# Substitutions in a minibinder against NusB

The target is the transcription antitermination protein NusB from Leptotrichiaceae.

Target sequence: MTQREVRNEIFKILFEHEVVNSDIIARKDEVLETLKISNSKREFLENYLNNFMLNESEIIEKIKEKIKGWTFSRLATPEKVILKMAFFEILFEKVGHEIVINEAVELSKVYGDEKTKTFINGILADLIKDIDK

Starting binder: SEEDEVLERLLRAYARKSRSPEDMVRRLIEQFSSEEELRRELERALREVRGKSKEEVGREVLRKIKEFARREGQYEMFLEVVRGHAERMRRQ

Computed backbone of the complex, before any changes:
Amino acid sequence: MTQREVRNEIFKILFEHEVVNSDIIARKDEVLETLKISNSKREFLENYLNNFMLNESEIIEKIKEKIKGWTFSRLATPEKVILKMAFFEILFEKVGHEIVINEAVELSKVYGDEKTKTFINGILADLIKDIDK
Amino acid sequence: SEEDEVLERLLRAYARKSRSPEDMVRRLIEQFSSEEELRRELERALREVRGKSKEEVGREVLRKIKEFARREGQYEMFLEVVRGHAERMRRQ
């Protein structure tokens, strides 16, 4: 199982959470029972979701600072999840910015459309610009 | 249709666990709380629940969920998520 495939599984768990307010930890445990995954990738997925949950409120707050007002609540579900993942990775996990943008674009290609990609790119570029100040 | 079957399964699961039409809508509001627009539509349905059966409320909620899902542009993934959720509820 590749690292990108692991990130796709993370996206699906967070998508479920966004739609039906599922218990991320319980769903993670169920999903891991069915995956053929190395110990290192299992640990990556578990740590990702645990740390995401600890910071979800702040992640949402940071997104709302960038996309002004009530626009976040009107985003399509894939856009919300991709932004949450990207902001989490940049702000809390300190993942390299180019890596985060590239992976967010790949998720946009799978779960969104051309407008999704352009929108995600624009917001992440603006976030990075503020960090680099 | 497949769409109707998935959503009816969800509503049957909630109806089985709920004591009243009001209780059913409150549970659905809790479940979909992260989707603010859907939550608001369900809250509106809750204010209009008096005098209605679970079946009547179920049809109204079904229509609201379908309209929301079609707007999302990832309708098949939405239905898959709902199907899995309904199945997990049945096991509880």
């Amino acid at each position: 199982m590749t690292q990108r495939e692991v990130r796709n599984e993370i996206f699906k768990i967070l998508f479920e959470h966004e739609v039906v307010n599922s218990d991320i930890i319980a769903r993670k445990d169920e999903v891991l029972e069915t995956l053929k995954i190395s110990n290192s990738k299992r640990e990556f997925l578990e740590n990702y979701l645990n740390n995401f949950m600890l910071n979800e409120s702040e992640i949402i707050e940071k997104i709302k600072e960038k996309i002004k007002g009530w626009t976040f609540s009107r985003l399509a579900t894939p856009e919300k999840v991709i932004l949450k993942m990207a902001f989490f990775e940049i702000l809390f996990e300190k993942v390299g910015h180019e890596i985060v943008i590239n992976e967010a674009v790949e998720l946009s290609k799978v779960y969104g459309d051309e407008k999704t990609k352009t929108f995600i790119n624009g917001i992440l570029a603006d976030l990075i610009k503020d960090i680099d100040k | 249709s497949e769409e109707d079957e998935v959503l009816e399964r969800l509503l049957r699961a909630y109806a089985r666990k709920s004591r009243s039409p009001e209780d059913m809508v409150r549970r659905l509001i809790e479940q979909f709380s992260s989707e603010e627009e859907l939550r608001r539509e369900l809250e509106r349905a809750l204010r209009e629940v008096r005098g209605k059966s679970k079946e009547e409320v179920g049809r109204e909620v079904l229509r609201k969920i379908k309209e929301f899902a079609r707007r999302e542009g990832q309708y098949e993934m939405f239905l898959e998520v709902v199907r899995g959720h309904a199945e997990r509820m049945r096991r509880q």

All structures and binding effects here are computed predictions, not experimental measurements.

## Round 1: F32L

Binder F32, in helix 2, packs against target V19 and V20. Introduced into the binder, F32L lowers the predicted affinity, and the starting design remains the incumbent. The variant has no reliable pose, but leucine may be too small to cover these valines as the ring does.

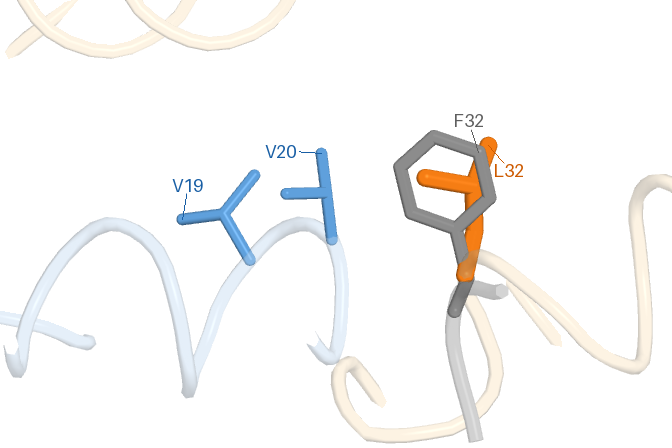
F32L beside target V19 and V20, with the old side chain gray, the new one orange and target residues blue. Here and below, any dashes link polar atoms that lie close in one sampled model; the description keeps to bonds found in a majority of the models.

## Round 2: E72H+M77W

Binder loop residue E72 hydrogen-bonds to target T77, including its backbone, while binder M77 in helix 5 nestles among target F11, K12, F15 and Y111. E72H+M77W loosens the modelled hold on the target and is dropped. No dependable pose emerges. Tryptophan could crowd the methionine site, or histidine could miss the hydrogen bonds; the pair does not distinguish these.

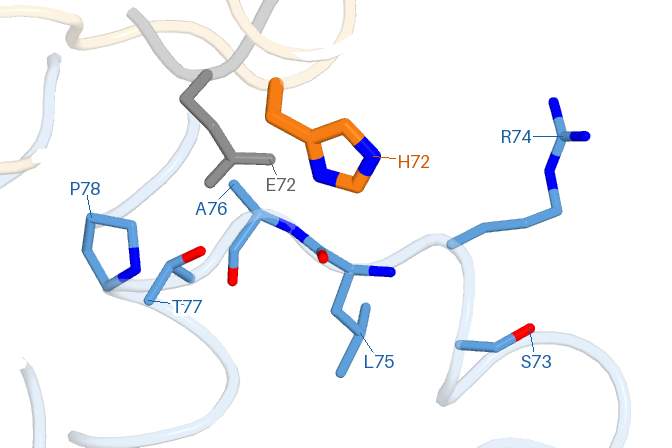
E72H with target residues S73 through P78.

## Round 3: Q31R

Binder Q31, in helix 2, rests on target V20, hydrogen-bonds to its backbone and makes a backbone-to-backbone bond with target N21. For Q31R, the prediction is stronger binding, making it the new incumbent. Arginine keeps those contacts and also bonds to the N21 backbone. Its long side chain and multiple donors plausibly suit the carbonyls exposed where the target helix ends.

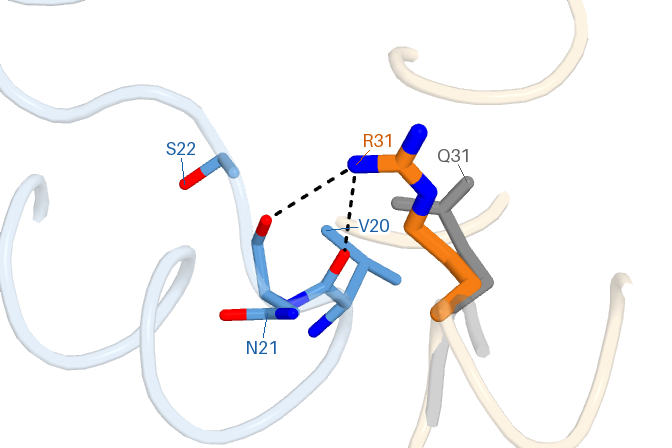
Q31R with target V20, N21 and S22.

## Round 4: E30A+E36R

Binder E30, in helix 2, grazes target N21, and binder E36, in helix 3, grazes target S73. With E30A+E36R, the binder is expected to engage the target less readily, so neither is kept. The pose is uncertain, and such faint original contacts do not explain the loss, though the pair does make the binder more positive.

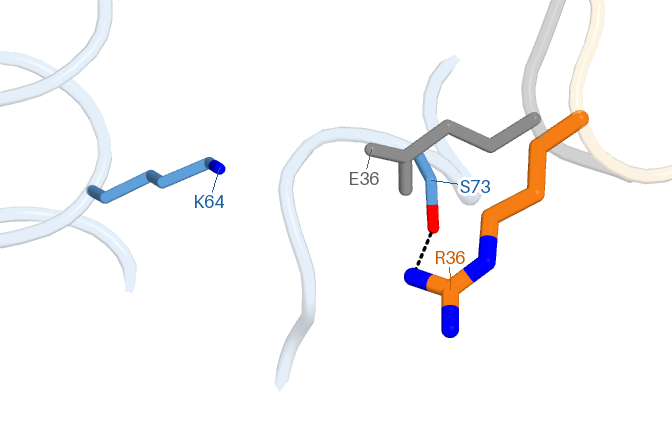
E36R with target K64 and S73.

## Round 5: E36Q

Binder E36 only brushes target S73. The E36Q variant shows essentially unchanged predicted binding, and the incumbent stays. Glutamine brushes S73 too. Elsewhere, the backbone of binder S34 gains a hydrogen bond to target K80, and binder E35 no longer sits close to the like-charged target E18. The negative charge at 36 appears dispensable.

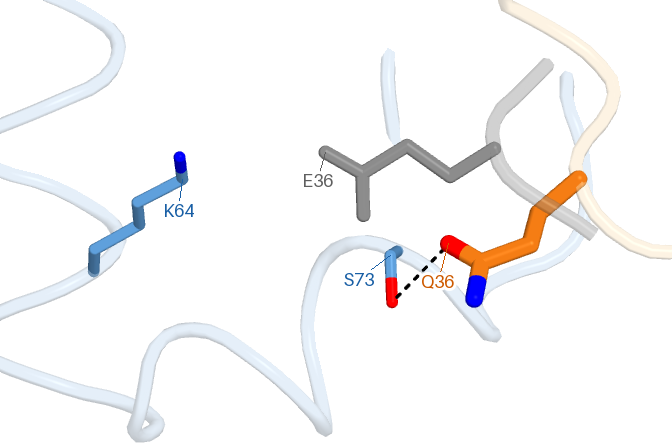
E36Q with target K64 and S73.

## Round 6: E72K+R88H

Binder E72 packs against target A76 and hydrogen-bonds to target T77. Binder R88, in helix 5, lies against target R27 despite their shared charge. In the model, E72K+R88H seems to hurt binding severely, and it is discarded. There is no trustworthy pose. Lysine cannot accept hydrogen bonds as glutamate does, and histidine lacks arginine's reach, so either could be responsible.

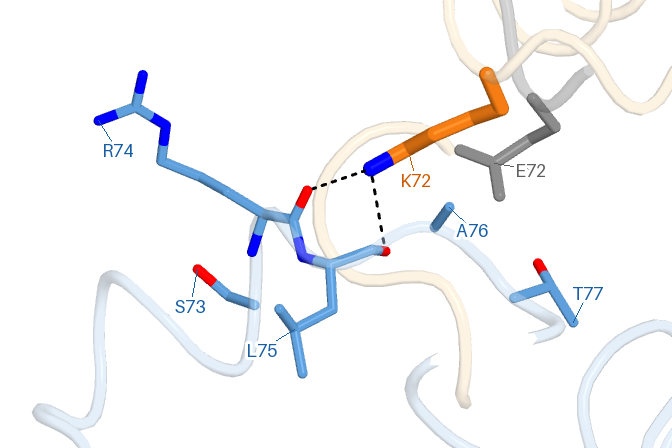
E72K with target residues S73 through T77.

## Round 7: R31L

Binder R31 packs on target V20 and hydrogen-bonds to the backbone of target V20 and N21. Once introduced, R31L conserves the predicted affinity, and the incumbent retains arginine. Leucine keeps only the V20 packing. Binder F32 also loses touch with V20, and binder E35 is no longer near target E18. Hydrophobic contact may compensate for the missing hydrogen bonds, which are evidently not essential.

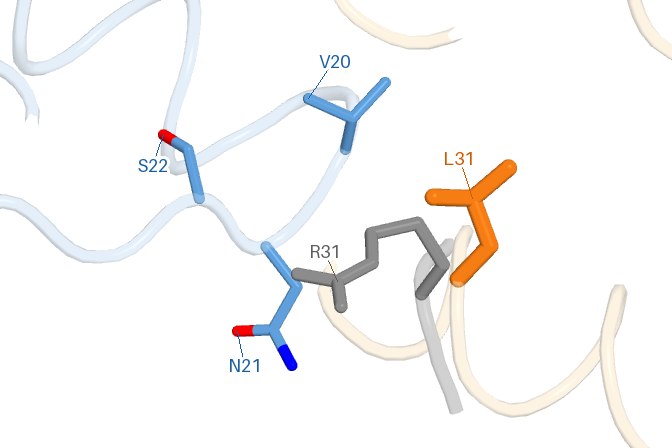
R31L with target V20, N21 and S22.

## Round 8: R40V+E72L

Binder R40, in helix 3, has no consistent target contact, whereas binder E72 touches target A76 and hydrogen-bonds to target T77. R40V+E72L leaves the computed hold looser than the incumbent's and is set aside. V40 makes no steady contact either, and L72 merely skims T77. The lost hydrogen bonds are the likelier cause, although valine, a poor helix former, could contribute.

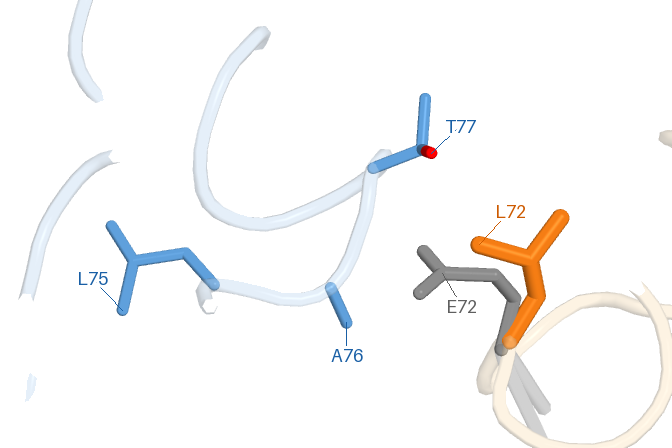
E72L with target L75, A76 and T77.

## Round 9: R31K

Binder R31 lies on target V20 and bonds to the backbone there and at target N21. The call for R31K is weaker predicted binding, so arginine stays. Lysine preserves the V20 packing and hydrogen bond but loses the bonds to N21. Positive charge alone is therefore insufficient. Lysine may offer neither arginine's spread of donors nor leucine's compensating hydrophobic surface.

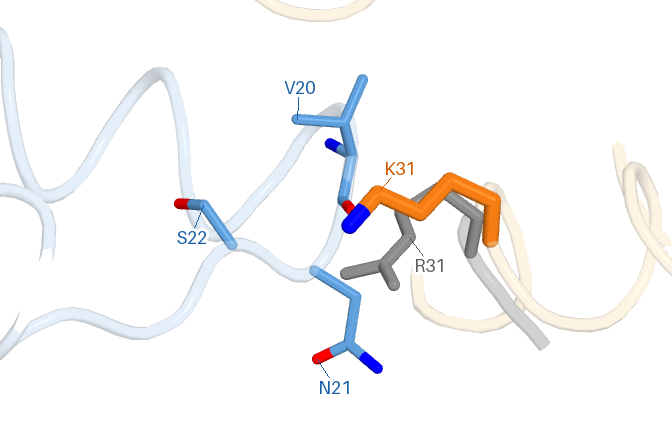
R31K with target V20, N21 and S22.

## Round 10: E36R

Binder E36 makes only glancing contact with target S73. Carrying E36R alone, the binder is predicted to bind less readily, and the incumbent stands. Arginine packs more fully against S73, yet brings positive charge near target K64. Since neutral glutamine is tolerated, repulsion or bulk is a better explanation than loss of the acid. This substitution may also account for the round 4 result.

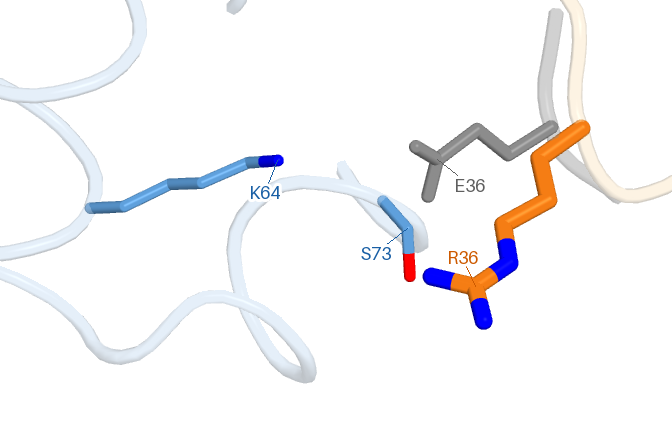
E36R with target K64 and S73.

## Round 11: R40Y

Binder R40 makes no lasting contact with the target. The R40Y variant shows about the same modelled binding as the incumbent and is not adopted. Tyrosine also stays off the target. Binder E36 gains a hydrogen bond to target S73, and binder E35 loses its proximity to target E18, without net benefit. Position 40 probably tolerates this change because it lies outside the interface.

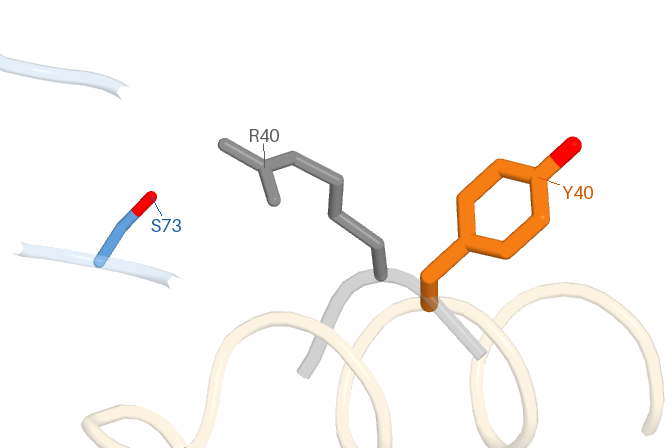
R40Y with target S73.

## Round 12: E36P

Binder E36 sits at the start of helix 3, just reaching target S73. E36P seems neutral for predicted binding, leaving the incumbent in place. Proline grazes S73 as well, while binder F32 loses its packing on target V19 and binder E35 is no longer close to target E18. A helix's first turn often accommodates proline, which, like glutamine, adds no positive charge.

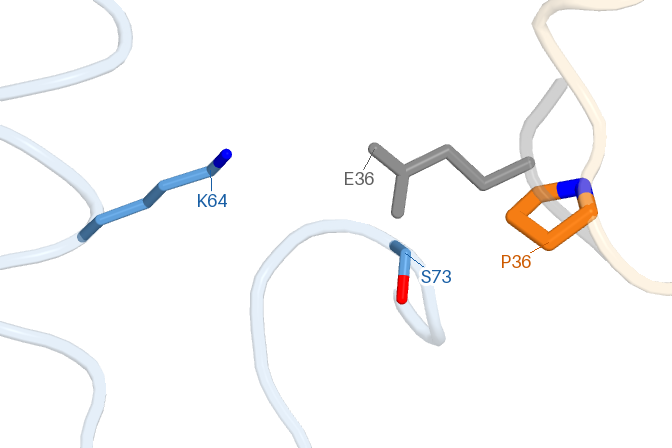
E36P with target K64 and S73.

## Round 13: R88V

Binder R88 packs against target R27, placing like charges together. Introduced alone, R88V sharply compromises the predicted affinity and is rejected. The variant cannot be placed with confidence. Arginines can stack despite their charge, and nearby target E16 and E30 may offset the repulsion. A short, branched valine would forfeit that packing and might weaken helix 5. The result also makes R88H a plausible contributor in round 6.

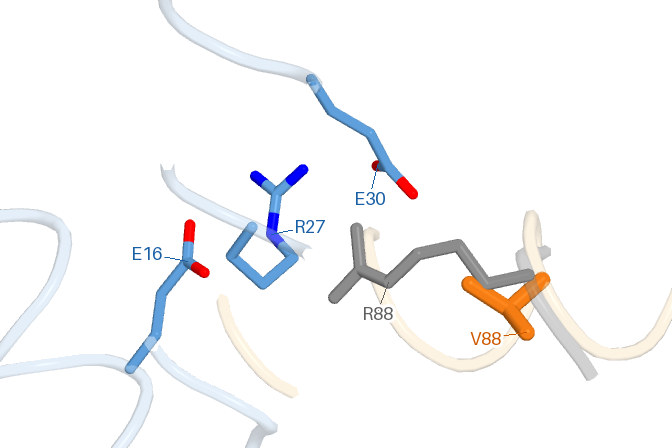
R88V laid onto the earlier design's pose, with target E16, R27 and E30.

## Round 14: R31H+F78W

Binder R31 engages target V20 and N21, and binder F78, in helix 5, packs on target V19. R31H+F78W leaves the predicted grip looser, and neither is carried forward. With no reliable pose, the cause is open: histidine may fall short of the target backbone, or tryptophan may be too large beside V19.

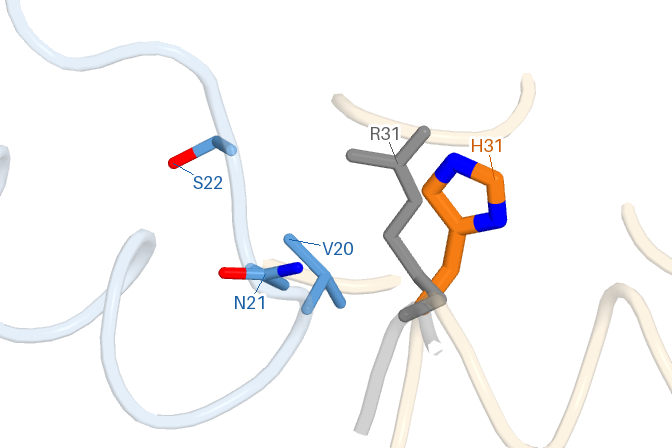
R31H with target V20, N21 and S22.

## Round 15: S34H

Binder S34, in the loop after helix 2, has only marginal contact with target H17, E18 and K80. For S34H, the computed verdict is improved binding, and it joins Q31R in the incumbent. Histidine packs against target H17, E18 and N21 and hydrogen-bonds to N21, while the backbone at 34 bonds to K80. Binder E35 gains packing on target T77, though binder F32 loses V20. The polar ring probably fills space that serine leaves empty.

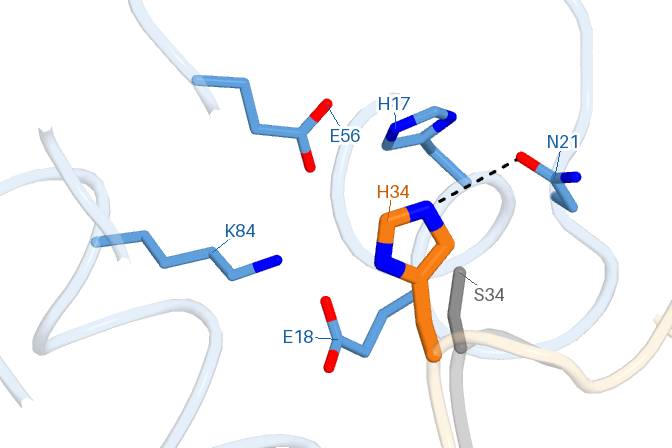
S34H with target H17, E18, N21, E56 and K84.

## Round 16: A13L+E72Q

Binder A13, in helix 1, has no steady target contact. Binder E72 packs on target A76 and hydrogen-bonds to target T77. With A13L+E72Q, the binder is expected to bind more readily, and both enter the incumbent. L13 stays clear of the target, and Q72 keeps the T77 hydrogen bonds without the A76 packing. The contacts do not explain the gain. Leucine might firm up the fold, or a neutral amide might be easier to bury than an acid, but neither substitution is tested alone.

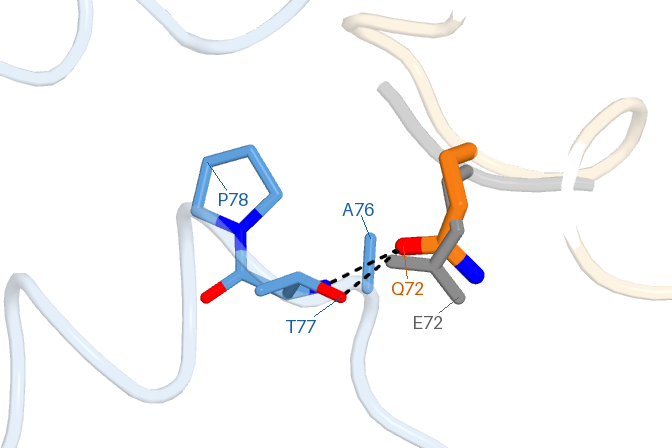
E72Q with target A76, T77 and P78.

## Round 17: F78H

Binder F78 rests against target V19. The F78H variant shows reduced predicted binding, so phenylalanine is retained. Histidine touches target F15, V19 and T77 and hydrogen-bonds to T77, and binder F32 regains target V20. These added contacts may not repay the cost of burying a polar ring against a largely hydrophobic surface.

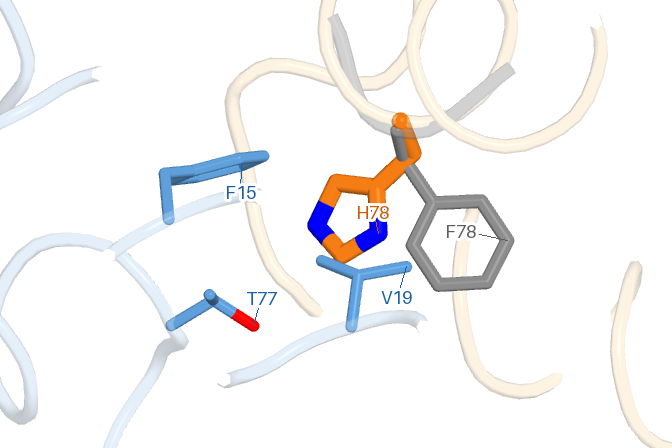
F78H with target F15, V19 and T77.

## Round 18: K66A

Binder K66, in helix 4, has no persistent contact with the target. K66A appears to hurt modelled binding and is not kept. Alanine makes no steady contact either, but binder F32 switches from target V19 to V20, and binder H34 loses its packing and hydrogen bond with target H17. The effect is presumably indirect, perhaps through the arrangement of the binder's helices.

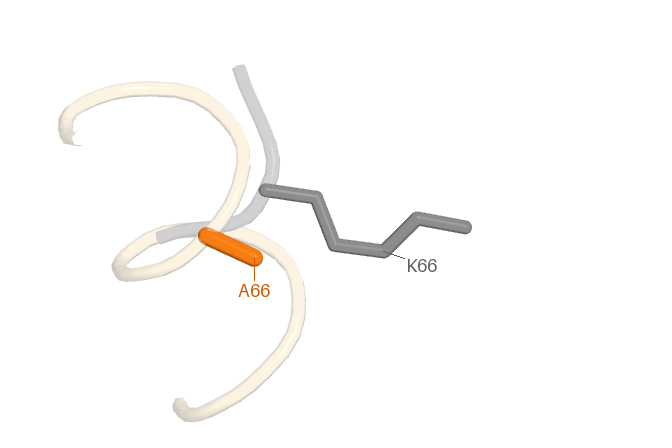
K66A, with no target residue close enough to be drawn.

## Round 19: F32L

In the current incumbent, binder F32 packs on target V19. Introduced into this background, F32L greatly lowers the predicted affinity, and phenylalanine stays. Leucine contacts target V20 instead of V19. That switch alone may not explain the loss, since V19 contact also lapses in round 12 without penalty. Together with round 1, the result suggests that the ring's size or shape matters, possibly for the binder's own packing too.

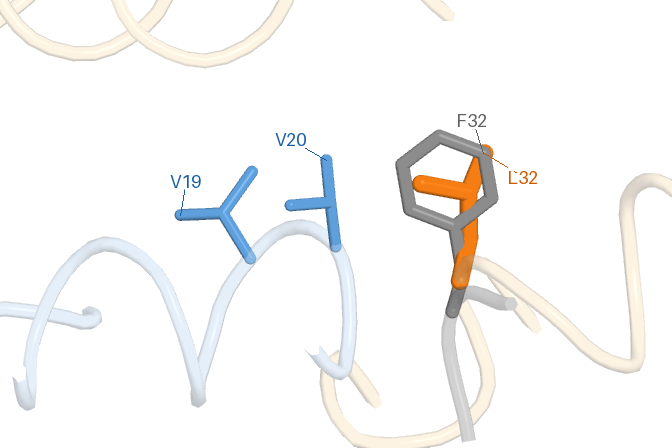
F32L with target V19 and V20.

## The resulting design

The best design overall carries A13L+Q31R+S34H+E72Q. It is predicted to bind far better than the starting design, with a confidently modelled interface.

Final binder: SEEDEVLERLLRLYARKSRSPEDMVRRLIERFSHEEELRRELERALREVRGKSKEEVGREVLRKIKEFARRQGQYEMFLEVVRGHAERMRRQ

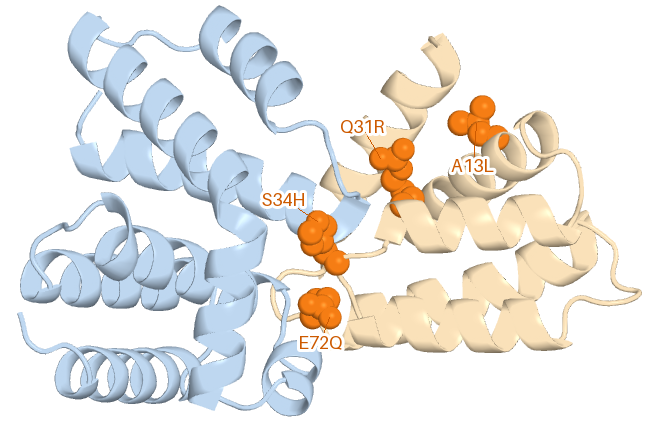
The whole final complex, with the target pale blue, the binder pale orange and side chains that differ from the start as orange spheres.

## What the predictions favor against NusB

The predictions favor hydrophobic coverage of target F11, F15, V19, V20 and Y111, supplied by binder F32, M77, F78 and V81, with binder H85 also resting on V20. Phenylalanine is preferred to leucine at 32 and to histidine at 78. Tryptophan at 77 or 78 appears only in unfavorable pairs, so its own effect is unresolved.

Around that patch, the model favors polar side chains that reach the target's backbone and loops. At binder position 31, arginine suits target V20 and N21; leucine does about as well, but lysine does not. At 34, histidine packs against target H17, E18 and N21 and hydrogen-bonds to H17 and N21. At 72, glutamine or glutamate maintains the bonds to target T77, with glutamine favored only in combination with A13L. Binder E35 forms a salt bridge with target K80, and binder Q74 bonds to the backbone of target Y111, though neither position is varied.

Binder E36 forms a salt bridge with target K64 in the final model. Glutamine and proline are tolerated there in an earlier background, but arginine is best avoided. The predictions also favor keeping binder R88, despite its like-charged neighbor on the target, and binder K66, despite its lack of direct contact.